User: How can an antibody grip a patch where acidic and basic side chains sit side by side, much of it on loops? The target is bacterial aspartate 1-decarboxylase.

Target sequence: MLRQFLMAKIHGGTVTRCDLNYEGSCGLGEELLQASGIRPLEKVLVLNVSTGNRLETYAIRSATRGEIALNGAAARYASPGDKVIIIAFAILSDSEIATHRARILILNDRNQIKSAKLQRVSAR

Starting antibody Fv: VH: EVQLVESGGGLVQPGGSLRLSCAASGFTYSNNYSHWVRQAPGKGLEWVASINLSKGSTSYADSVKGRFTISADTSKNTAYLQMNSLRAEDTAVYYCAREKDTGSKRVPNTYYLAYWGQGTLVTVSS VL: DIQMTQSPSSLSASVGDRVTITCRASQSIIKALAWYQQKPGKAPKLLIYSASSLQSGVPSRFSGSRSGTDFTLTISSLQPEDFATYYCQQDYSEKRTFGQGTKVEIK

Structure prediction before any mutation:
């Protein structure tokens, strides 16, 4: 049996750029990809706290440090300065659940890492 | 031309208080962060505190939390460090520092300290 | 907290020498590292940011490199004005930390 679990949550992110003329994606600075464990082309859910909008897209690597960019159609739902939560999910077999650790990042108001925590799946 | 000028240093007894100021000039676009970095005599550099000048959010080194308060008056282009409950280990030259001006309204992503003042000496001694 | 370990703590060199200074991070910080130069009685001066990018106005004899968590500052041909103390600093985390410094002295 395969089940979906939280893999990574980036909390308190600030949108740095919106580019309507690029393919739909969520550009993340390399340090955010590494600290979250999100890989390029991985599916992400973007919750826009400022507007209440949500969307699904995929991550890409940005060379710009601290970048959270919303590209293509996603750019219509955000403006630079908006606060977002970025979520990725893992599909786990039963044997993987007990050792799984979700990565929880909290960012400051310019996308530096304020804290990074591992959260295990509760028993049961 | 960018300039940072610290003031307010001096001699103070343990348990006393001082307020440092950092007057800034010459910035052309918002550089949203001001920092304090200190250096004890003959020692290395230690980051102390930071403030987002536009949003007022602050952060502190563990060694000063609860005793020091960073603040700013953007109308005067001045940042402040209120230092309370001073200890001998707080003796240092205190520098203010600013990040590079990006020339942009975007969220700042230049975290390195491009501009430094000349420092002000704080001595905590009986 | 992220600790930055510099080596050596001091070195002696002659004008024209190639000098290398190493800084190791206690965890991955990607390229979120800066190098500063400080002369006695003066404020620190930014040399290198993002591990390898040269700050405007800094001579090209200065360079930075990264291998994993190891960072290197290189002065390809030491000049008289380069005798100073050098600090690395991580800005990966909101709580910035500096290395303990490396003093470069004239032989």

Advisor: It has to pair with one charge without crowding a like charge next door, and replace the hydrogen bonds to water that burial removes. All structures and outcomes here are a model's predictions, unverified by measurement. Numbering is sequential along each chain.

User: Heavy-chain Tyr111 lies against target Arg65, Arg110 and Gln112 and hydrogen-bonds to the Arg110 backbone. If we introduce Y111N, should we expect improvement?

Advisor: No, expect a large decline. Asparagine hydrogen-bonds to target Arg110, but the packing disappears, and heavy-chain Lys55 ends up near the like charge of target Lys83. A small amide probably cannot replace the broad ring.

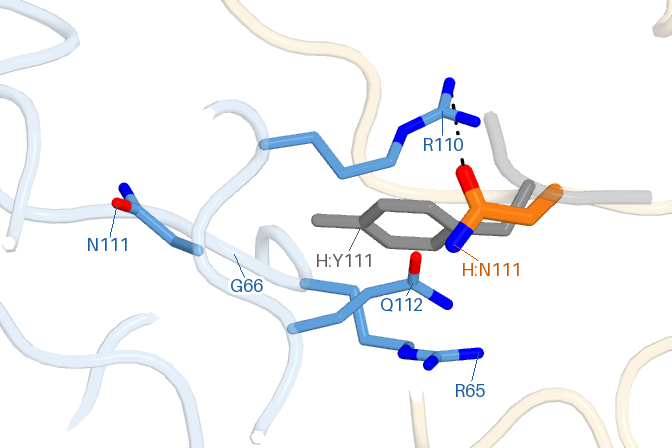
Heavy-chain Y111N, with the old side chain gray, the new one orange, and target residues including Arg65, Arg110 and Gln112 blue. The close-ups each come from a single predicted structure, whose polar contacts are dashed; the text follows the consensus of the predictions, so the two can differ.

User: Heavy-chain Lys55 touches target Asp109, heavy-chain Glu99 forms a salt bridge with target Arg110, and heavy-chain Val107 meets target Thr16 and Arg110. Would K55V+E99D+V107Q bind any differently from the running best?

Advisor: Yes, far more weakly, by prediction. The model cannot place this variant reliably. The shorter aspartate may fail to reach the arginine, but no single change can be blamed.

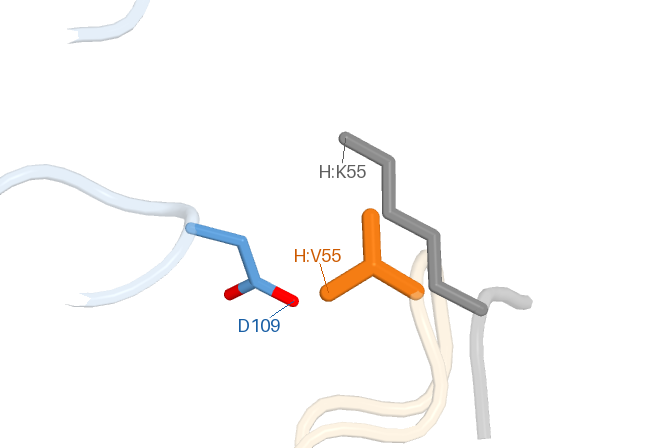
Heavy-chain K55V beside target Asp109, with the variant laid onto the earlier pose.

User: Light-chain Lys95 has no consistent target contact. Would K95P tighten or loosen the grip?

Advisor: Loosen it, the model predicts. Proline also finds no lasting partner, though light-chain Ser93 now rests on target Ile113. The contacts don't explain the decline; proline may constrain the loop unfavorably.

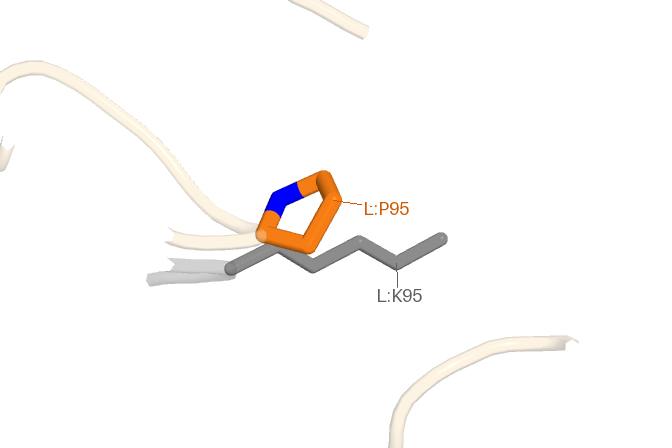
Light-chain K95P, with no target residue close enough to draw.

User: Might heavy-chain Y111T, replacing the ring against target Arg65, Arg110 and Gln112, bind more poorly?

Advisor: Yes, much poorer binding is expected. Threonine touches and hydrogen-bonds to target Gln112 but loses both arginines. Like asparagine, it seems too small to span this surface.

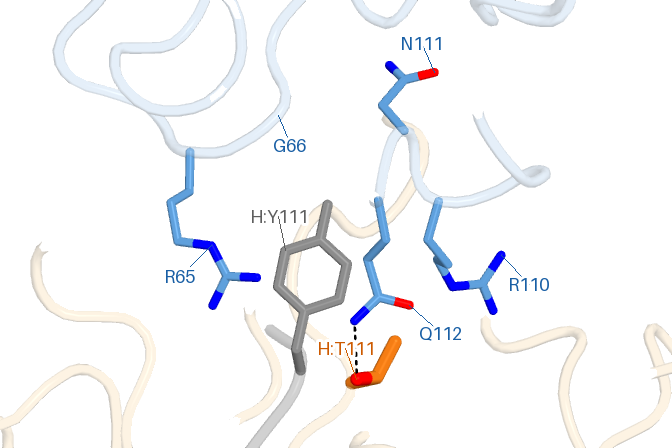
Heavy-chain Y111T near target Arg65, Arg110 and Gln112.

User: Heavy-chain Tyr33 hydrogen-bonds to target Asp109 and leans on Arg110, while light-chain Tyr92 covers target Glu31 and Ile113. Should heavy-chain Y33W+Y111D with light-chain Y92I improve the binder?

Advisor: No, expect a steep decline. No trustworthy pose emerges. Losing heavy-chain Tyr111 could suffice, judging by its single replacements, but the other changes may contribute.

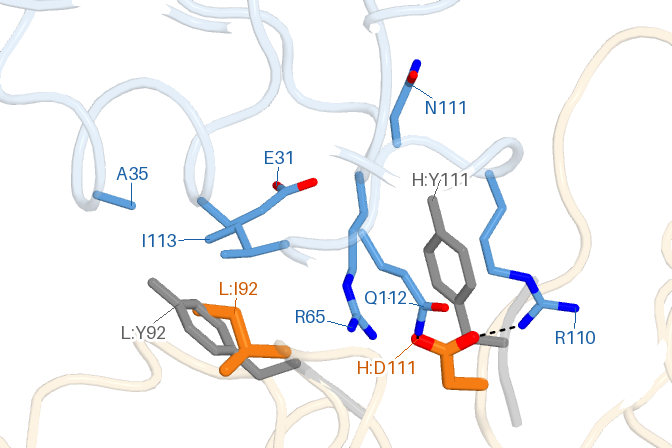
Light-chain Y92I and heavy-chain Y111D near target Glu31, Arg65, Arg110 and Ile113.

User: Would light-chain Y92E alone, removing the ring from target Glu31 and Ile113, alter binding?

Advisor: Yes, predicted binding is weaker. Glutamate still touches target Glu31 but loses Ile113. It probably gives up hydrophobic contact while bringing two negative charges together.

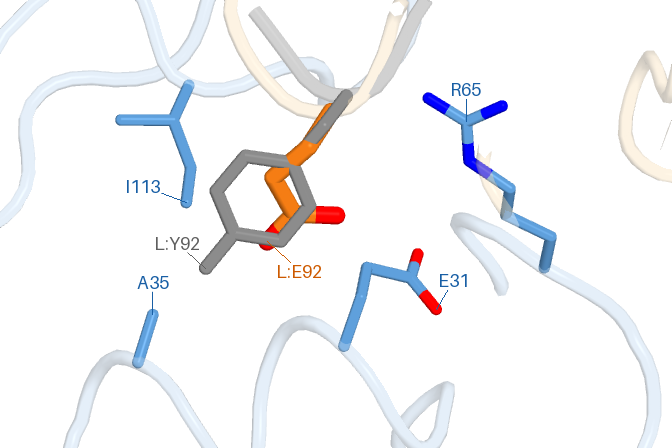
Light-chain Y92E near target Glu31, Ala35 and Ile113.

User: Heavy-chain Ser57 hydrogen-bonds to target Asp109. Would S57M tighten or loosen the hold?

Advisor: Loosen it greatly, in the model. Methionine touches target Asp109 without the hydrogen bond, and heavy-chain Lys55 loses its contact there. That carboxylate likely prefers a small hydroxyl to a long, greasy neighbor.

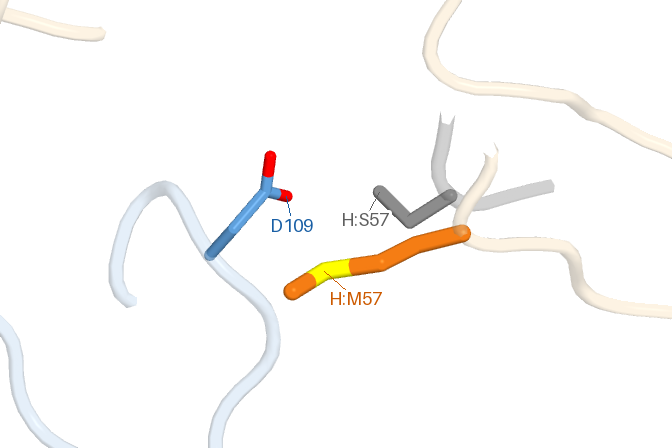
Heavy-chain S57M beside target Asp109.

User: Heavy-chain Val107 sits against target Thr16 and Arg110. Might V107D bind more poorly?

Advisor: No; it is predicted to bind better, and becomes the running best. Aspartate has no persistent target partner, so contacts don't explain the gain.

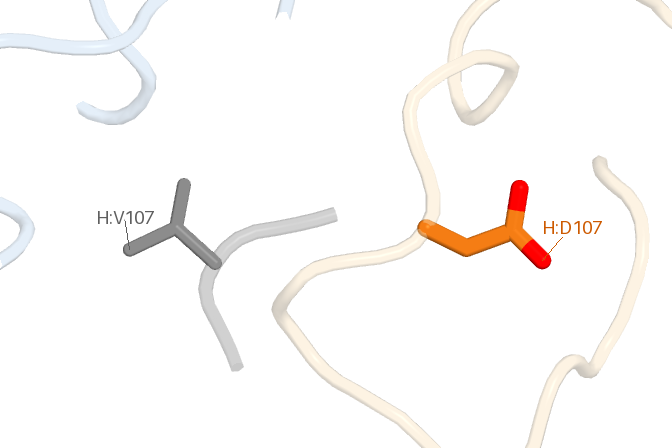
Heavy-chain V107D, with the old binder laid onto the new pose and no target residue close enough to draw.

User: Heavy-chain Tyr33 and Glu99 both engage target Arg110, and light-chain Ser28 now grazes target Gln34. If we add heavy-chain Y33F+E99P and light-chain S28T, should we expect improvement?

Advisor: No, expect a sharp decline. The pose is too uncertain to read. Removing both the hydroxyl that meets target Asp109 and the charge that pairs with Arg110 is a plausible cause, though the changes aren't separated.

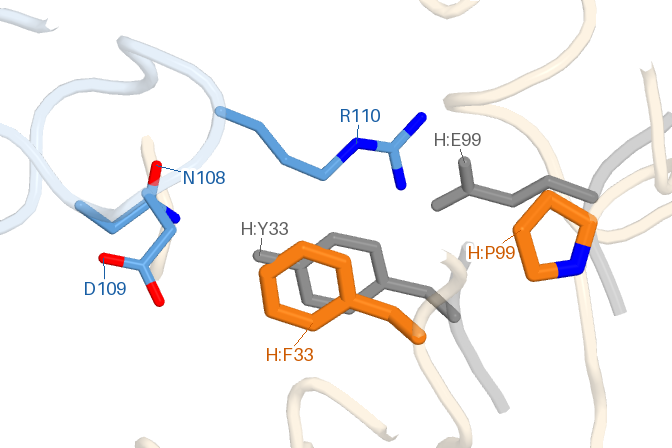
Heavy-chain Y33F+E99P near target Asn108, Asp109 and Arg110.

User: Light-chain Asp91 forms a salt bridge with target Arg65, and both it and light-chain Ser93 make backbone hydrogen bonds to target Gln112. Would light-chain D91E+S93G, with heavy-chain Y33F beside target Asp109, bind differently?

Advisor: Yes, much more weakly, the model suggests. The salt bridge survives, but both bonds to target Gln112 go. Phenylalanine cannot hydrogen-bond to target Asp109, and heavy-chain Tyr111 loses its bond to the target backbone. These losses probably add up.

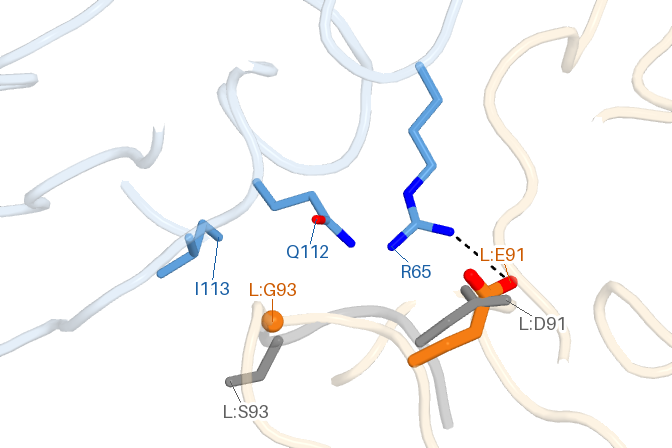
Light-chain D91E+S93G near target Arg65, Gln112 and Ile113.

User: Light-chain Arg96 sits close to target Arg110. Would R96Y tighten or loosen the grip?

Advisor: Tighten it, by prediction, so it joins heavy-chain V107D in the running best. Tyrosine hydrogen-bonds to target Arg110, and light-chain Glu94 gains contact with target Gln112. Trading charge repulsion for a hydrogen bond likely explains the gain.

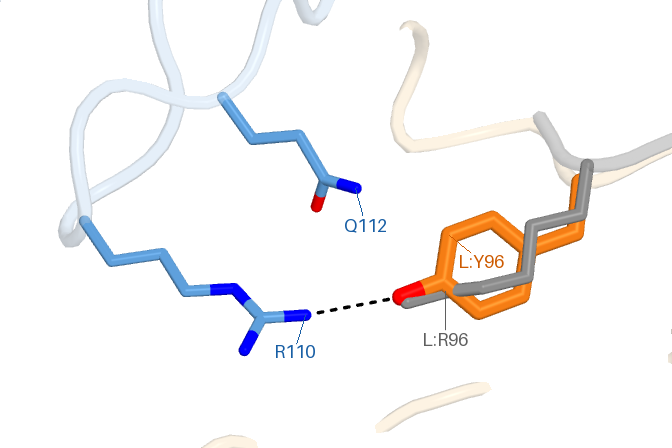
Light-chain R96Y near target Arg110 and Gln112.

User: Heavy-chain Asp107 now brushes target Thr64. Might reverting it with D107V weaken binding?

Advisor: No; predicted binding is similar, and aspartate stays. Valine only skims target Thr16 and Arg65. Aspartate's earlier advantage may therefore depend on the surrounding design.

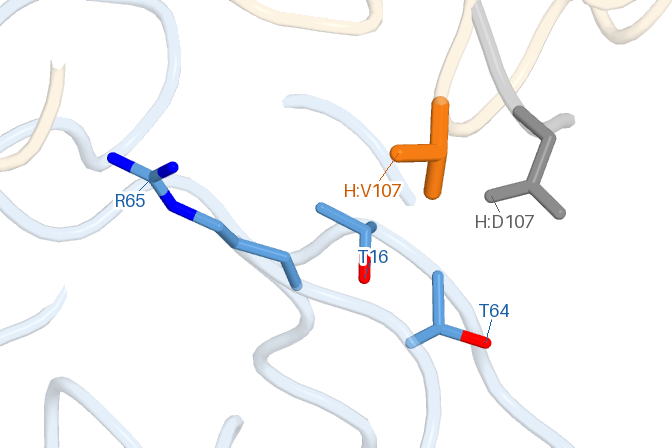
Heavy-chain D107V near target Thr16, Thr64 and Arg65.

User: Heavy-chain Arg106 currently lacks a stable contact. Light-chain Ile30 touches target Glu30, Glu31 and Gln34, and light-chain Ser93 hydrogen-bonds to the backbone of target Ile113. Should heavy-chain R106Y with light-chain I30V+S93T improve the binder?

Advisor: Yes, improvement is expected, and all three carry forward. The tyrosine settles on target Pro80 and Gly81, while heavy-chain Pro108 gains target Thr64. Valine keeps the same helix contacts. Threonine rests on target Ile113 and makes a backbone hydrogen bond to Gln112. Added packing probably helps, but no single change earns the credit.

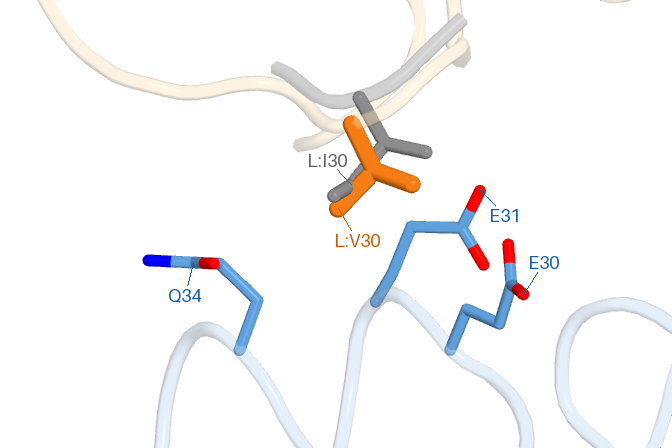
Light-chain I30V near target Glu30, Glu31 and Gln34.

User: Light-chain Ser50 just reaches target Arg65. Would S50Q bind any differently?

Advisor: No, essentially no differently in the model, so serine stays. Glutamine lies against target Arg65, which gains a backbone hydrogen bond from heavy-chain Thr110 but loses one from light-chain Asp91. The exchanges may cancel.

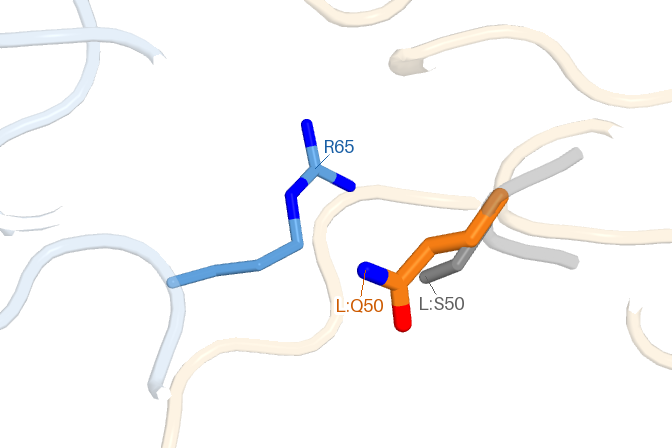
Light-chain S50Q beside target Arg65.

User: Heavy-chain Thr110 grazes target Arg65, while heavy-chain Tyr33 and Tyr111 both press on target Arg110. Would Y33S+T110S+Y111E tighten or loosen the grip?

Advisor: Loosen it severely, the model predicts. Heavy-chain Ser33 hydrogen-bonds to target Arg110 instead of Asp109, and heavy-chain Ser110 only brushes that arginine. The glutamate keeps target Arg65 and Gln112 but loses Arg110. Light-chain Asp91, Thr93 and Tyr96 also lose hydrogen bonds, suggesting that the disruption spreads across both chains.

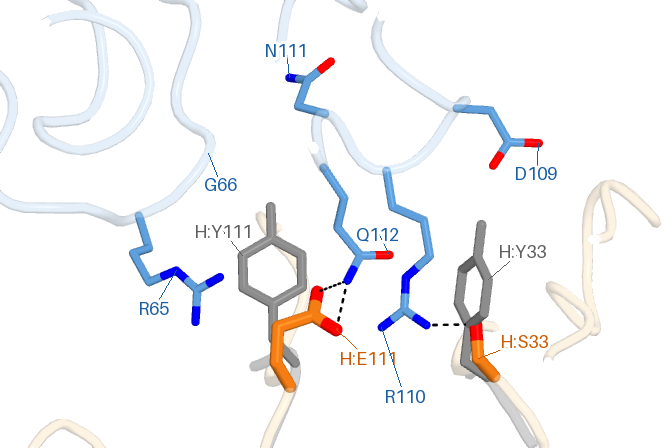
Heavy-chain Y33S+Y111E near target Arg65, Asp109, Arg110 and Gln112.

User: Which design is best overall?

Advisor: The one with heavy-chain R106Y+V107D and light-chain I30V+S93T+R96Y. It is predicted to bind far better than the start, with a confidently modelled interface.

Its sequence: VH: EVQLVESGGGLVQPGGSLRLSCAASGFTYSNNYSHWVRQAPGKGLEWVASINLSKGSTSYADSVKGRFTISADTSKNTAYLQMNSLRAEDTAVYYCAREKDTGSKYDPNTYYLAYWGQGTLVTVSS VL: DIQMTQSPSSLSASVGDRVTITCRASQSIVKALAWYQQKPGKAPKLLIYSASSLQSGVPSRFSGSRSGTDFTLTISSLQPEDFATYYCQQDYTEKYTFGQGTKVEIK

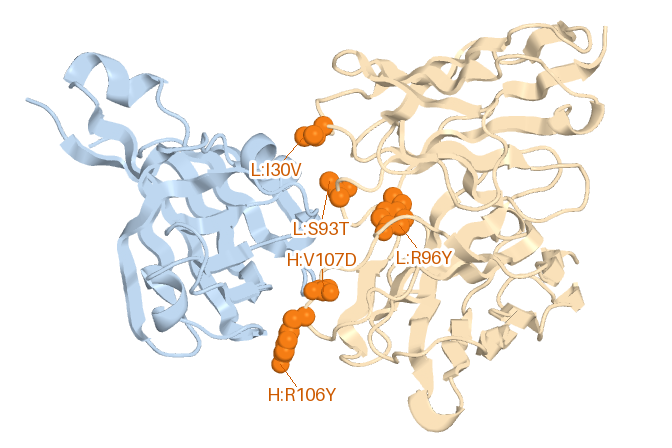
The final complex, with the target pale blue, the binder pale orange and the changed side chains as orange spheres.

User: What does this target want from a binder?

Advisor: The predictions favor surrounding target Arg110 with aromatic and acidic partners: heavy-chain Tyr111, Tyr33 and Glu99, and tyrosine instead of arginine at light-chain 96. Single changes support heavy-chain Tyr111 and light-chain Tyr96; the case for the others rests on contacts and combined changes.

Target Asp109 appears to want hydrogen-bond donors, supplied by heavy-chain Tyr33, Asn52 and Ser57. Light-chain Asp91 pairs with target Arg65, while light-chain Tyr92, Thr93 and Glu94 hold the strand around target Ile113 through packing and backbone hydrogen bonds. A ring at heavy-chain 106 may usefully extend the interface.

The predictions argue against small polar residues at heavy-chain 111, greasy bulk at heavy-chain 57, an acid at light-chain 92 and proline at light-chain 95.